The target, a DUF3486 family protein from Burkholderiales, poses a problem of mixed chemistry. Its largely helical site sets leucines, alanines and a glycine among lysines, aspartates and an asparagine. A binder must cover the nonpolar surface while accommodating the polar groups around it.

Target sequence: MDAPALPPDEVGPQLEGKAKAIGDLDSLVQALLTALPASKPWQRQLRMHLADVDRVSQVLRLVVAMGRSEQEVNQAAGELLAAMRAAKASVNGGRADMGTKAAASLGFNLAQKVVASLSK

Starting design, a 68-residue minibinder: QSRRRSRKARRAKEILKRSGFADGPLGQILYDYLEDEAEAAAAAADDDDEAEELIELARGFIPFLKRL

Predicted starting complex, target first:
Amino acid sequence: MDAPALPPDEVGPQLEGKAKAIGDLDSLVQALLTALPASKPWQRQLRMHLADVDRVSQVLRLVVAMGRSEQEVNQAAGELLAAMRAAKASVNGGRADMGTKAAASLGFNLAQKVVASLSK
Amino acid sequence: QSRRRSRKARRAKEILKRSGFADGPLGQILYDYLEDEAEAAAAAADDDDEAEELIELARGFIPFLKRL
Repeated sequence: MDAPALPPDEVGPQLEGKAKAIGDLDSLVQALLTALPASKPWQRQLRMHLADVDRVSQVLRLVVAMGRSEQEVNQAAGELLAAMRAAKASVNGGRADMGTKAAASLGFNLAQKVVASLSK
Repeated sequence: QSRRRSRKARRAKEILKRSGFADGPLGQILYDYLEDEAEAAAAAADDDDEAEELIELARGFIPFLKRL
């Protein structure tokens, strides 16, 4: 299974952007999970949403890598955005510190970029 | 309008650089996001939901990085 080095040149930059946005989101989610204790209910709730983001991100990567239909890709990307929206909402106006709120906001913004990059 | 958002994105990048966290892997994520926002804002004339959001993002993200 020697995958040919690459399809036409026009695909390389698009794949780079998609992989980077997903990878950046994954790195941020792991950093949040590392920094966030589980001693309070809002922390446990946020950790549950972040675990959902991690799972859906893995599904999205698989769906894209397998060359699944555009519908399946859009479904996974939409679920990623919804999970990240839920994470951000769970800390909005709540007791989370400014840093946690900023990290969740950045994560949601990155998820929006992922959806935009896949919605063609 | 788009010039204001682009200027705020560049100012947010300066704040991040001054913090000393821009060279770390997580700081690079924010830096690259702000680069993208500055370029998108310069190219588009769409609505701007307050360029101050970008400044607040940088100001909040730095304390998060300090806690790691």

All structures and binding effects here are predicted by models, so none should be taken as an experimental result. Each step makes replacements in the binder and is compared with the baseline, the highest-ranking design up to that point.

## Step 1

Problem: What does Tyr33Asn/Leu57Ile do to the starting design?

Solution: Predicted binding is weaker, with no reliable pose. Tyr33, in binder helix 2, lies against target Leu106, Leu110 and Lys113 and hydrogen-bonds to Asn109, while Leu57 in helix 3 meets target Ala102 and Leu106. Asparagine's short reach or isoleucine's different branching could spoil that fit.

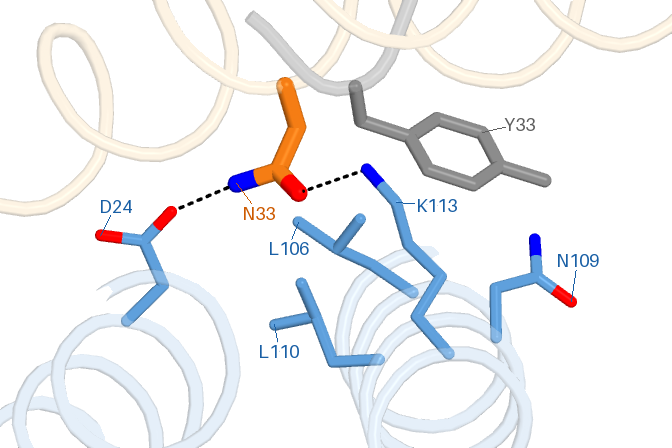
Tyr33Asn near target Leu106, Asn109, Leu110 and Lys113, with the old side chain gray, the new one orange and target residues blue. Each close-up shows one of several predicted models, with close polar atoms joined by dashes; a bond that most other predictions lack is treated as absent in the text.

## Step 2

Problem: How does Leu30Val/Tyr33Leu/Pro63Trp fare?

Solution: It ranks far lower, and its placement is uncertain. Valine shortens a side chain that rests on target Leu106, leucine lacks Tyr33's hydrogen-bonding hydroxyl, and tryptophan adds bulk where Pro63 only grazes target Met98. Any of these may contribute.

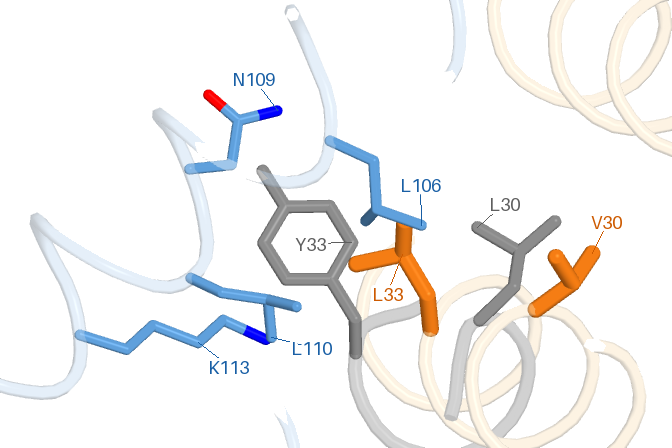
Tyr33Leu and Leu30Val with target Leu106, Asn109, Leu110 and Lys113.

## Step 3

Problem: What follows from Leu26Asn/Tyr33Phe/Phe64Tyr?

Solution: The set is expected to hurt greatly, leaving no dependable pose. Leu26 covers target Ser27 and Ala31, and Phe64 covers target Ala31, Leu32, Gly99 and Ala103. Both gain polar groups over mostly nonpolar surface, a plausible cost, while Tyr33 loses its hydroxyl.

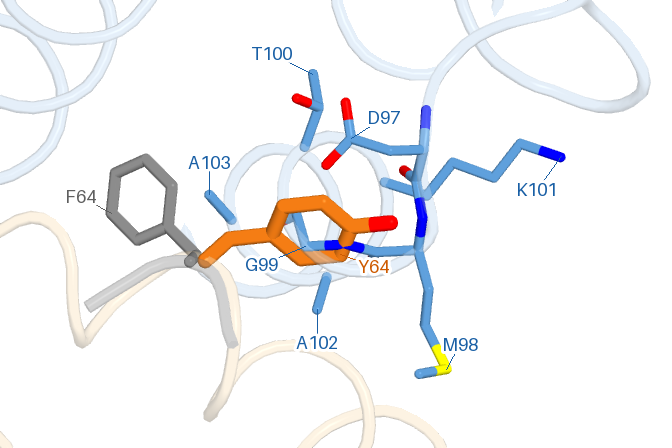
Phe64Tyr beside target Gly99, Thr100, Ala102 and Ala103.

## Step 4

Problem: Does Phe61Tyr/Phe64Ile help or hurt?

Solution: Predicted binding is much weaker, and the pose is unresolved. Phe61, in helix 3, sits on target Leu28, Ala103 and Leu106, which offer a hydroxyl no side-chain partner. Isoleucine probably also covers less surface than the Phe64 ring.

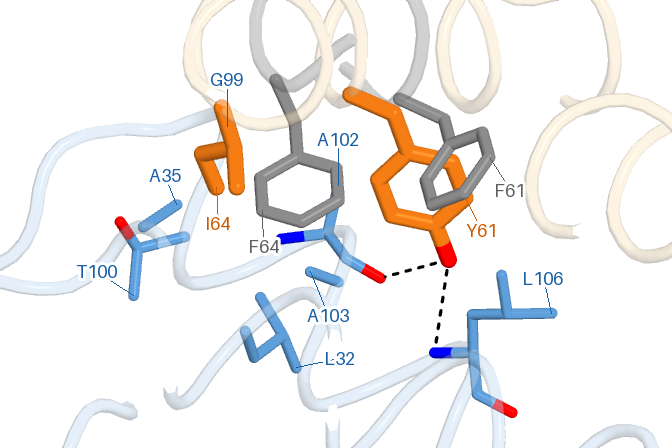
Phe64Ile and Phe61Tyr with target Leu32, Gly99, Ala103 and Leu106.

## Step 5

Problem: Where does Arg5Gln/Phe21Tyr rank?

Solution: It ranks far higher and becomes the baseline. Neither position 5, in helix 1, nor position 21, in a loop, touches the target steadily before or after. Elsewhere, binder Asp36 gains contact with target Lys113, and binder Leu68 leaves target Ala35. The effect may be indirect, through the binder's fold.

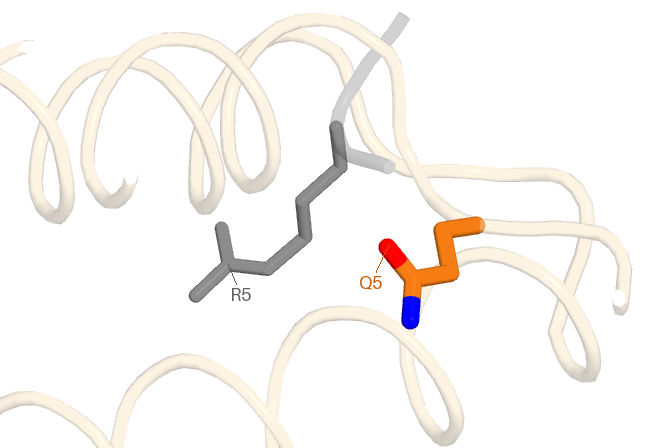
Arg5Gln, with no target residue close enough to draw.

## Step 6

Problem: What is the effect of Lys17Arg?

Solution: Predicted binding is essentially unchanged, so the baseline stays. This helix 1 position keeps its positive charge, and neither side chain engages the target.

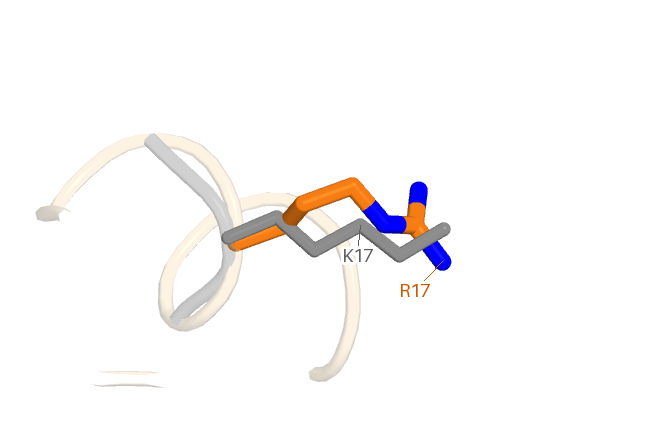
Lys17Arg, with no target residue in range.

## Step 7

Problem: How does Ile29Phe/Phe61Lys/Phe64Trp compare?

Solution: It ranks much lower, without a trustworthy pose. Lysine puts a charge where Phe61 covers nonpolar target Leu28, Ala102, Ala103 and Leu106. Larger rings may also crowd position 29, against target Asp24, and position 64, against target Gly99 and Ala103.

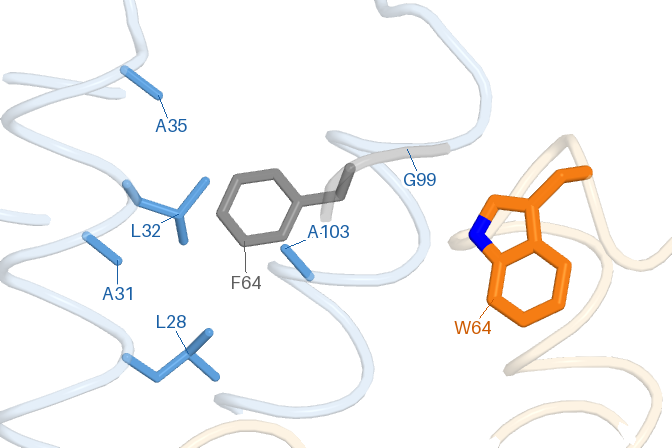
Phe64Trp with target Leu28, Ala31, Leu32, Gly99 and Ala103.

## Step 8

Problem: What happens with Leu26Lys/Gly60Ser?

Solution: The pair is expected to hurt badly, and no convincing pose emerges. Lysine brings charge to Leu26's spot on target Ser27 and Ala31. Gly60 skims target Met98, Gly99 and Ala102, so even serine may be too large there.

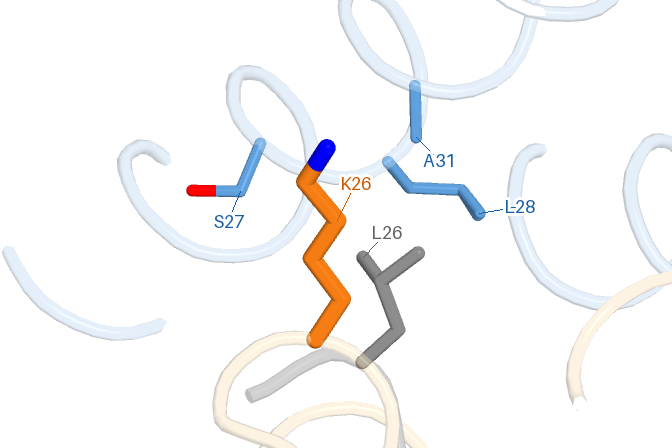
Leu26Lys beside target Ser27, Leu28 and Ala31.

## Step 9

Problem: What does Leu57Ser/Phe61Glu do?

Solution: Predicted binding is far weaker. The old side chains both cover target Ala102 and Leu106, but the binder now takes a different pose in which neither new residue holds a contact. Small polar and charged groups seem poor substitutes on this hydrophobic patch.

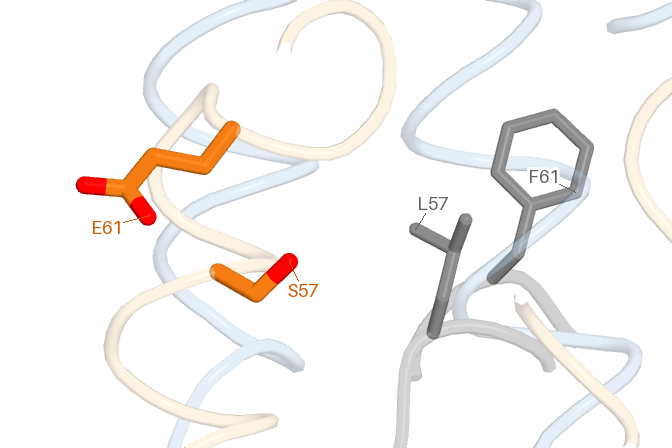
Phe61Glu and Leu57Ser, with no target residue near enough to show.

## Step 10

Problem: How does Leu26Thr/Ile29His rank?

Solution: It ranks far lower, with no well-defined pose. Both helix 2 positions become more polar, which probably erodes the packing of Leu26 on target Ser27 and Ala31, of Ile29 on target Asp24, or both.

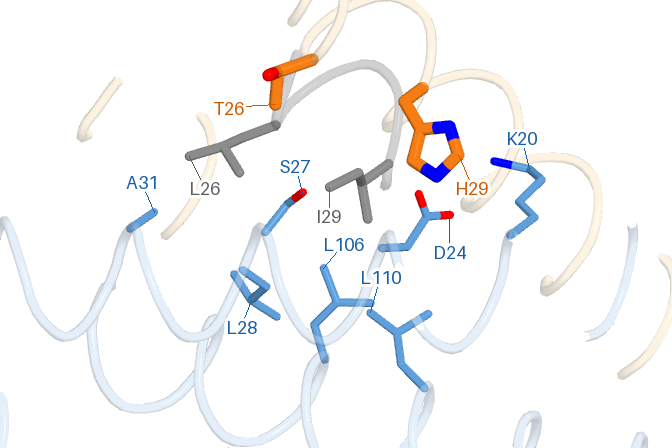
Ile29His and Leu26Thr with target Asp24, Ser27, Leu28 and Ala31.

## Step 11

Problem: What comes of Ala45Glu/Asp49Pro/Pro63Glu?

Solution: Predicted binding is stronger, and all three replacements join the baseline. Glu63 rests against target Met98, which proline only brushed, and removing proline may steady helix 3. Loop positions 45 and 49 stay off the target. Binder Tyr33 and Leu57 gain contact with target Leu110 and Ser105 respectively, while Asp32 and Phe61 lose some packing. No single replacement can claim the credit.

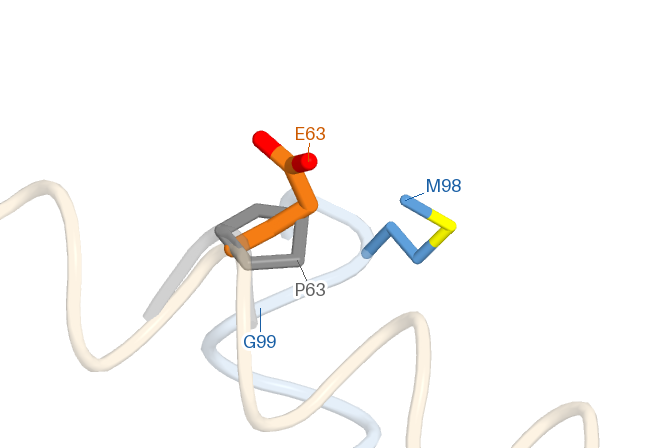
Pro63Glu beside target Met98 and Gly99.

## Step 12

Problem: Does Ser6Leu help or hurt?

Solution: It is expected to help and is carried forward. The contacts do not explain this, since neither residue holds the target and the new Leu110 and Ser105 contacts disappear. Leucine favors helices more than serine does, so it may stabilize helix 1.

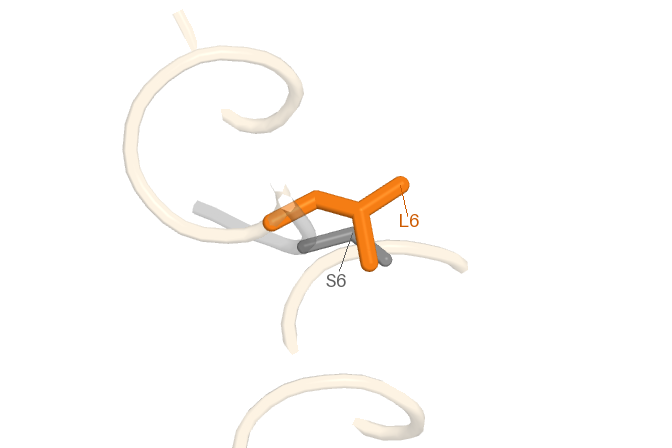
Ser6Leu, with no target residue nearby.

## Step 13

Problem: How does Ala40Glu/Glu56Arg fare?

Solution: It ranks lower. Glu40, in helix 2, forms a salt bridge with target Lys113 where alanine had no contact, but binder Asp36 loses its packing on that lysine. The bridge may thus be an exchange rather than a gain. Position 56 reverses charge without touching the target.

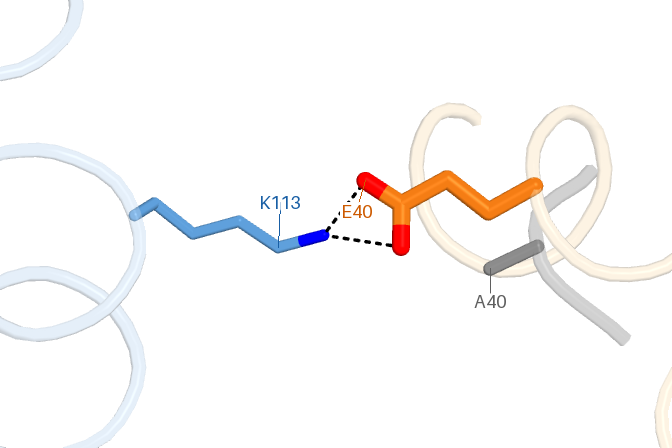
Ala40Glu with target Lys113.

## Step 14

Problem: What is the effect of Lys13Gln/Gln28Arg/Glu56Arg?

Solution: Predicted binding is weaker. None of these positions has a lasting target contact, old or new, so the interface offers no clear reason. Glu56Arg is shared with step 13 but is never tested alone.

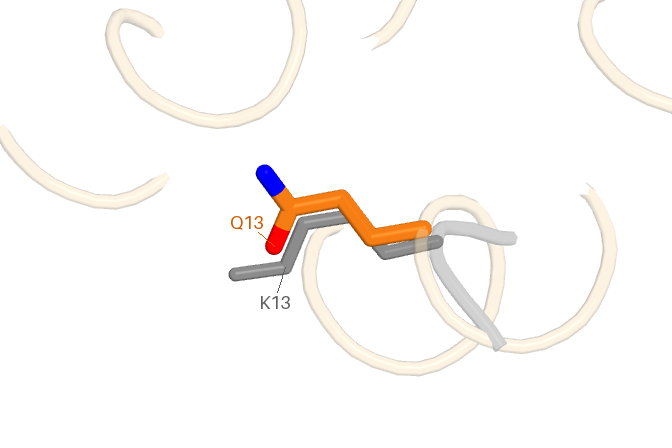
Lys13Gln, with no target residue within drawing range.

## Step 15

Problem: Where does Leu26Met/Leu57Tyr/Arg59Glu rank?

Solution: It ranks lower, and the pose shifts. Position 26 moves from target Ala31 to Ser27 and Leu28, position 57 trades target Leu106 for Met98 and Ser105, and position 59 loses a light touch on Met98. Binder Tyr33 gives up its hydrogen bond to target Asn109, and Phe64 leaves target Ala103. New links, including binder Glu50's salt bridge to target Lys88, apparently do not compensate.

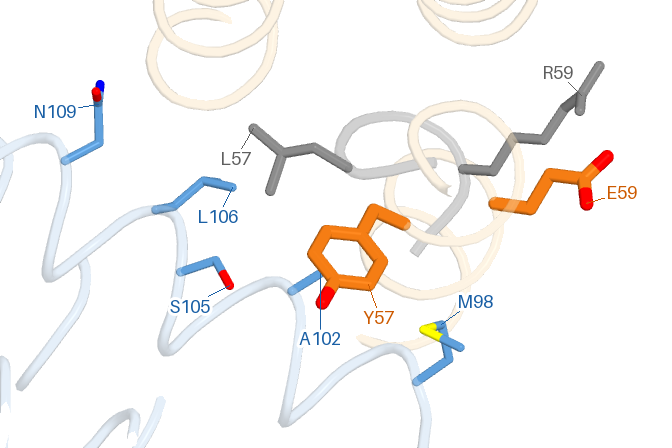
Leu57Tyr and Arg59Glu with target Met98, Ala102, Ser105 and Leu106.

## Step 16

Problem: What follows from Ile29Lys/Phe61Trp?

Solution: The pair is expected to hurt severely, and the binder cannot be placed reliably. Lysine could in principle pair with target Asp24, but Ile29 also covers target Leu110, where charge is likely unwelcome. Tryptophan may overfill Phe61's space between target Leu28 and Leu106.

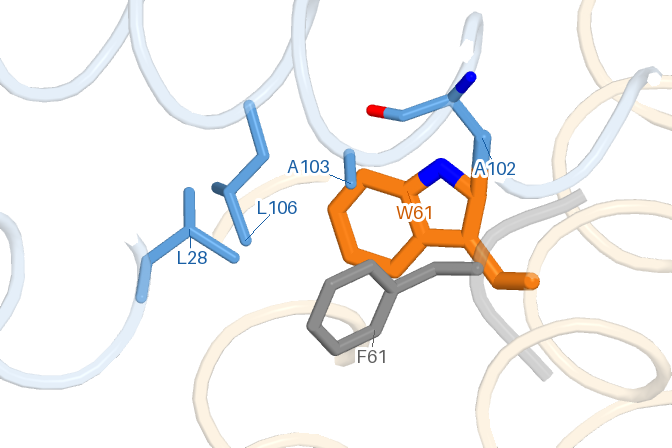
Phe61Trp with target Leu28, Ala102, Ala103 and Leu106.

## Step 17

Problem: How does Tyr21Leu/Pro49Asp/Glu52Asp compare?

Solution: Predicted binding is much weaker. Glu52 hydrogen-bonds to target Asn109, whereas the shorter aspartate does not, and binder Asp36 loses its salt bridge to target Lys113. Positions 21 and 49 remain off the target, but both lose residues adopted earlier, so altered loop structure may contribute.

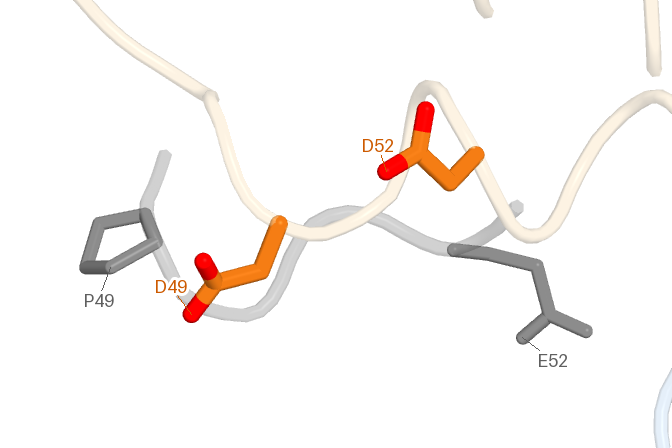
Glu52Asp and Pro49Asp, with no target residue close enough to appear.

## Step 18

Problem: What does Phe64Tyr do alone?

Solution: It ranks lower. The ring keeps target Leu32, Gly99 and Ala103 but loses Ala31, suggesting that the hydroxyl fits this nonpolar patch poorly. The larger drop in step 3 probably involved the other replacements too.

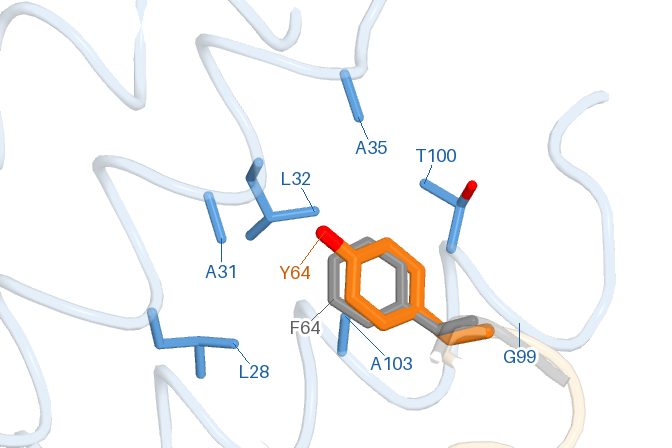
Phe64Tyr with target Ala31, Leu32, Gly99 and Ala103.

## Step 19

Problem: What happens with Tyr31Trp?

Solution: The ranking is about the same, and the baseline stands. Although position 31 lies in helix 2, neither ring makes steady contact with the target.

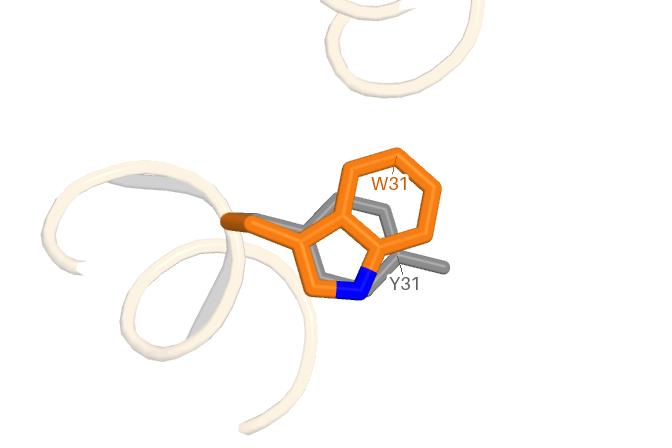
Tyr31Trp, with no target residue in range.

## What the target favors

The best design is that of step 12, carrying Arg5Gln/Ser6Leu/Phe21Tyr/Ala45Glu/Asp49Pro/Pro63Glu. It ranks far above the start, and its interface is predicted with confidence.

Final sequence: QSRRQLRKARRAKEILKRSGYADGPLGQILYDYLEDEAEAAAAAEDDDPEAEELIELARGFIEFLKRL

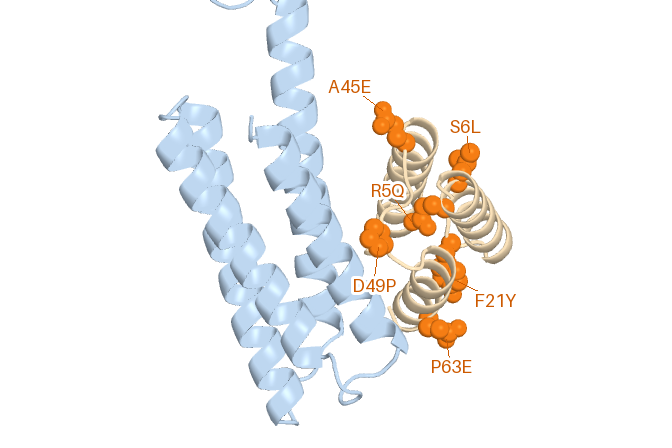
The final complex, with the target pale blue, the binder pale orange and side chains that differ from the start as orange spheres.

The predictions favor a closely fitted hydrophobic center. Binder Phe61 and Phe64 supply plain aromatic rings over target Leu28, Ala31, Leu32, Gly99, Ala103 and Leu106, flanked by aliphatic Leu26, Ile29, Leu30 and Leu57. Binder Tyr33 combines packing with a hydrogen bond to target Asn109. Every variant altering these positions ranks lower, though only Phe64Tyr is tested alone.

At the rim, the favored design uses longer or charged side chains: binder Glu52 reaches target Asn109, Glu63 lies against Met98, and Asp32, Asp36 and Arg67 pair with target Lys20, Lys113 and Asp97 respectively.

The predictions argue against adding charge, polar groups or bulk to the center, trimming its side chains, or assuming that a new salt bridge helps. They favor keeping that center intact and refining the helices and loops around it, where the gains arise, perhaps through a steadier fold.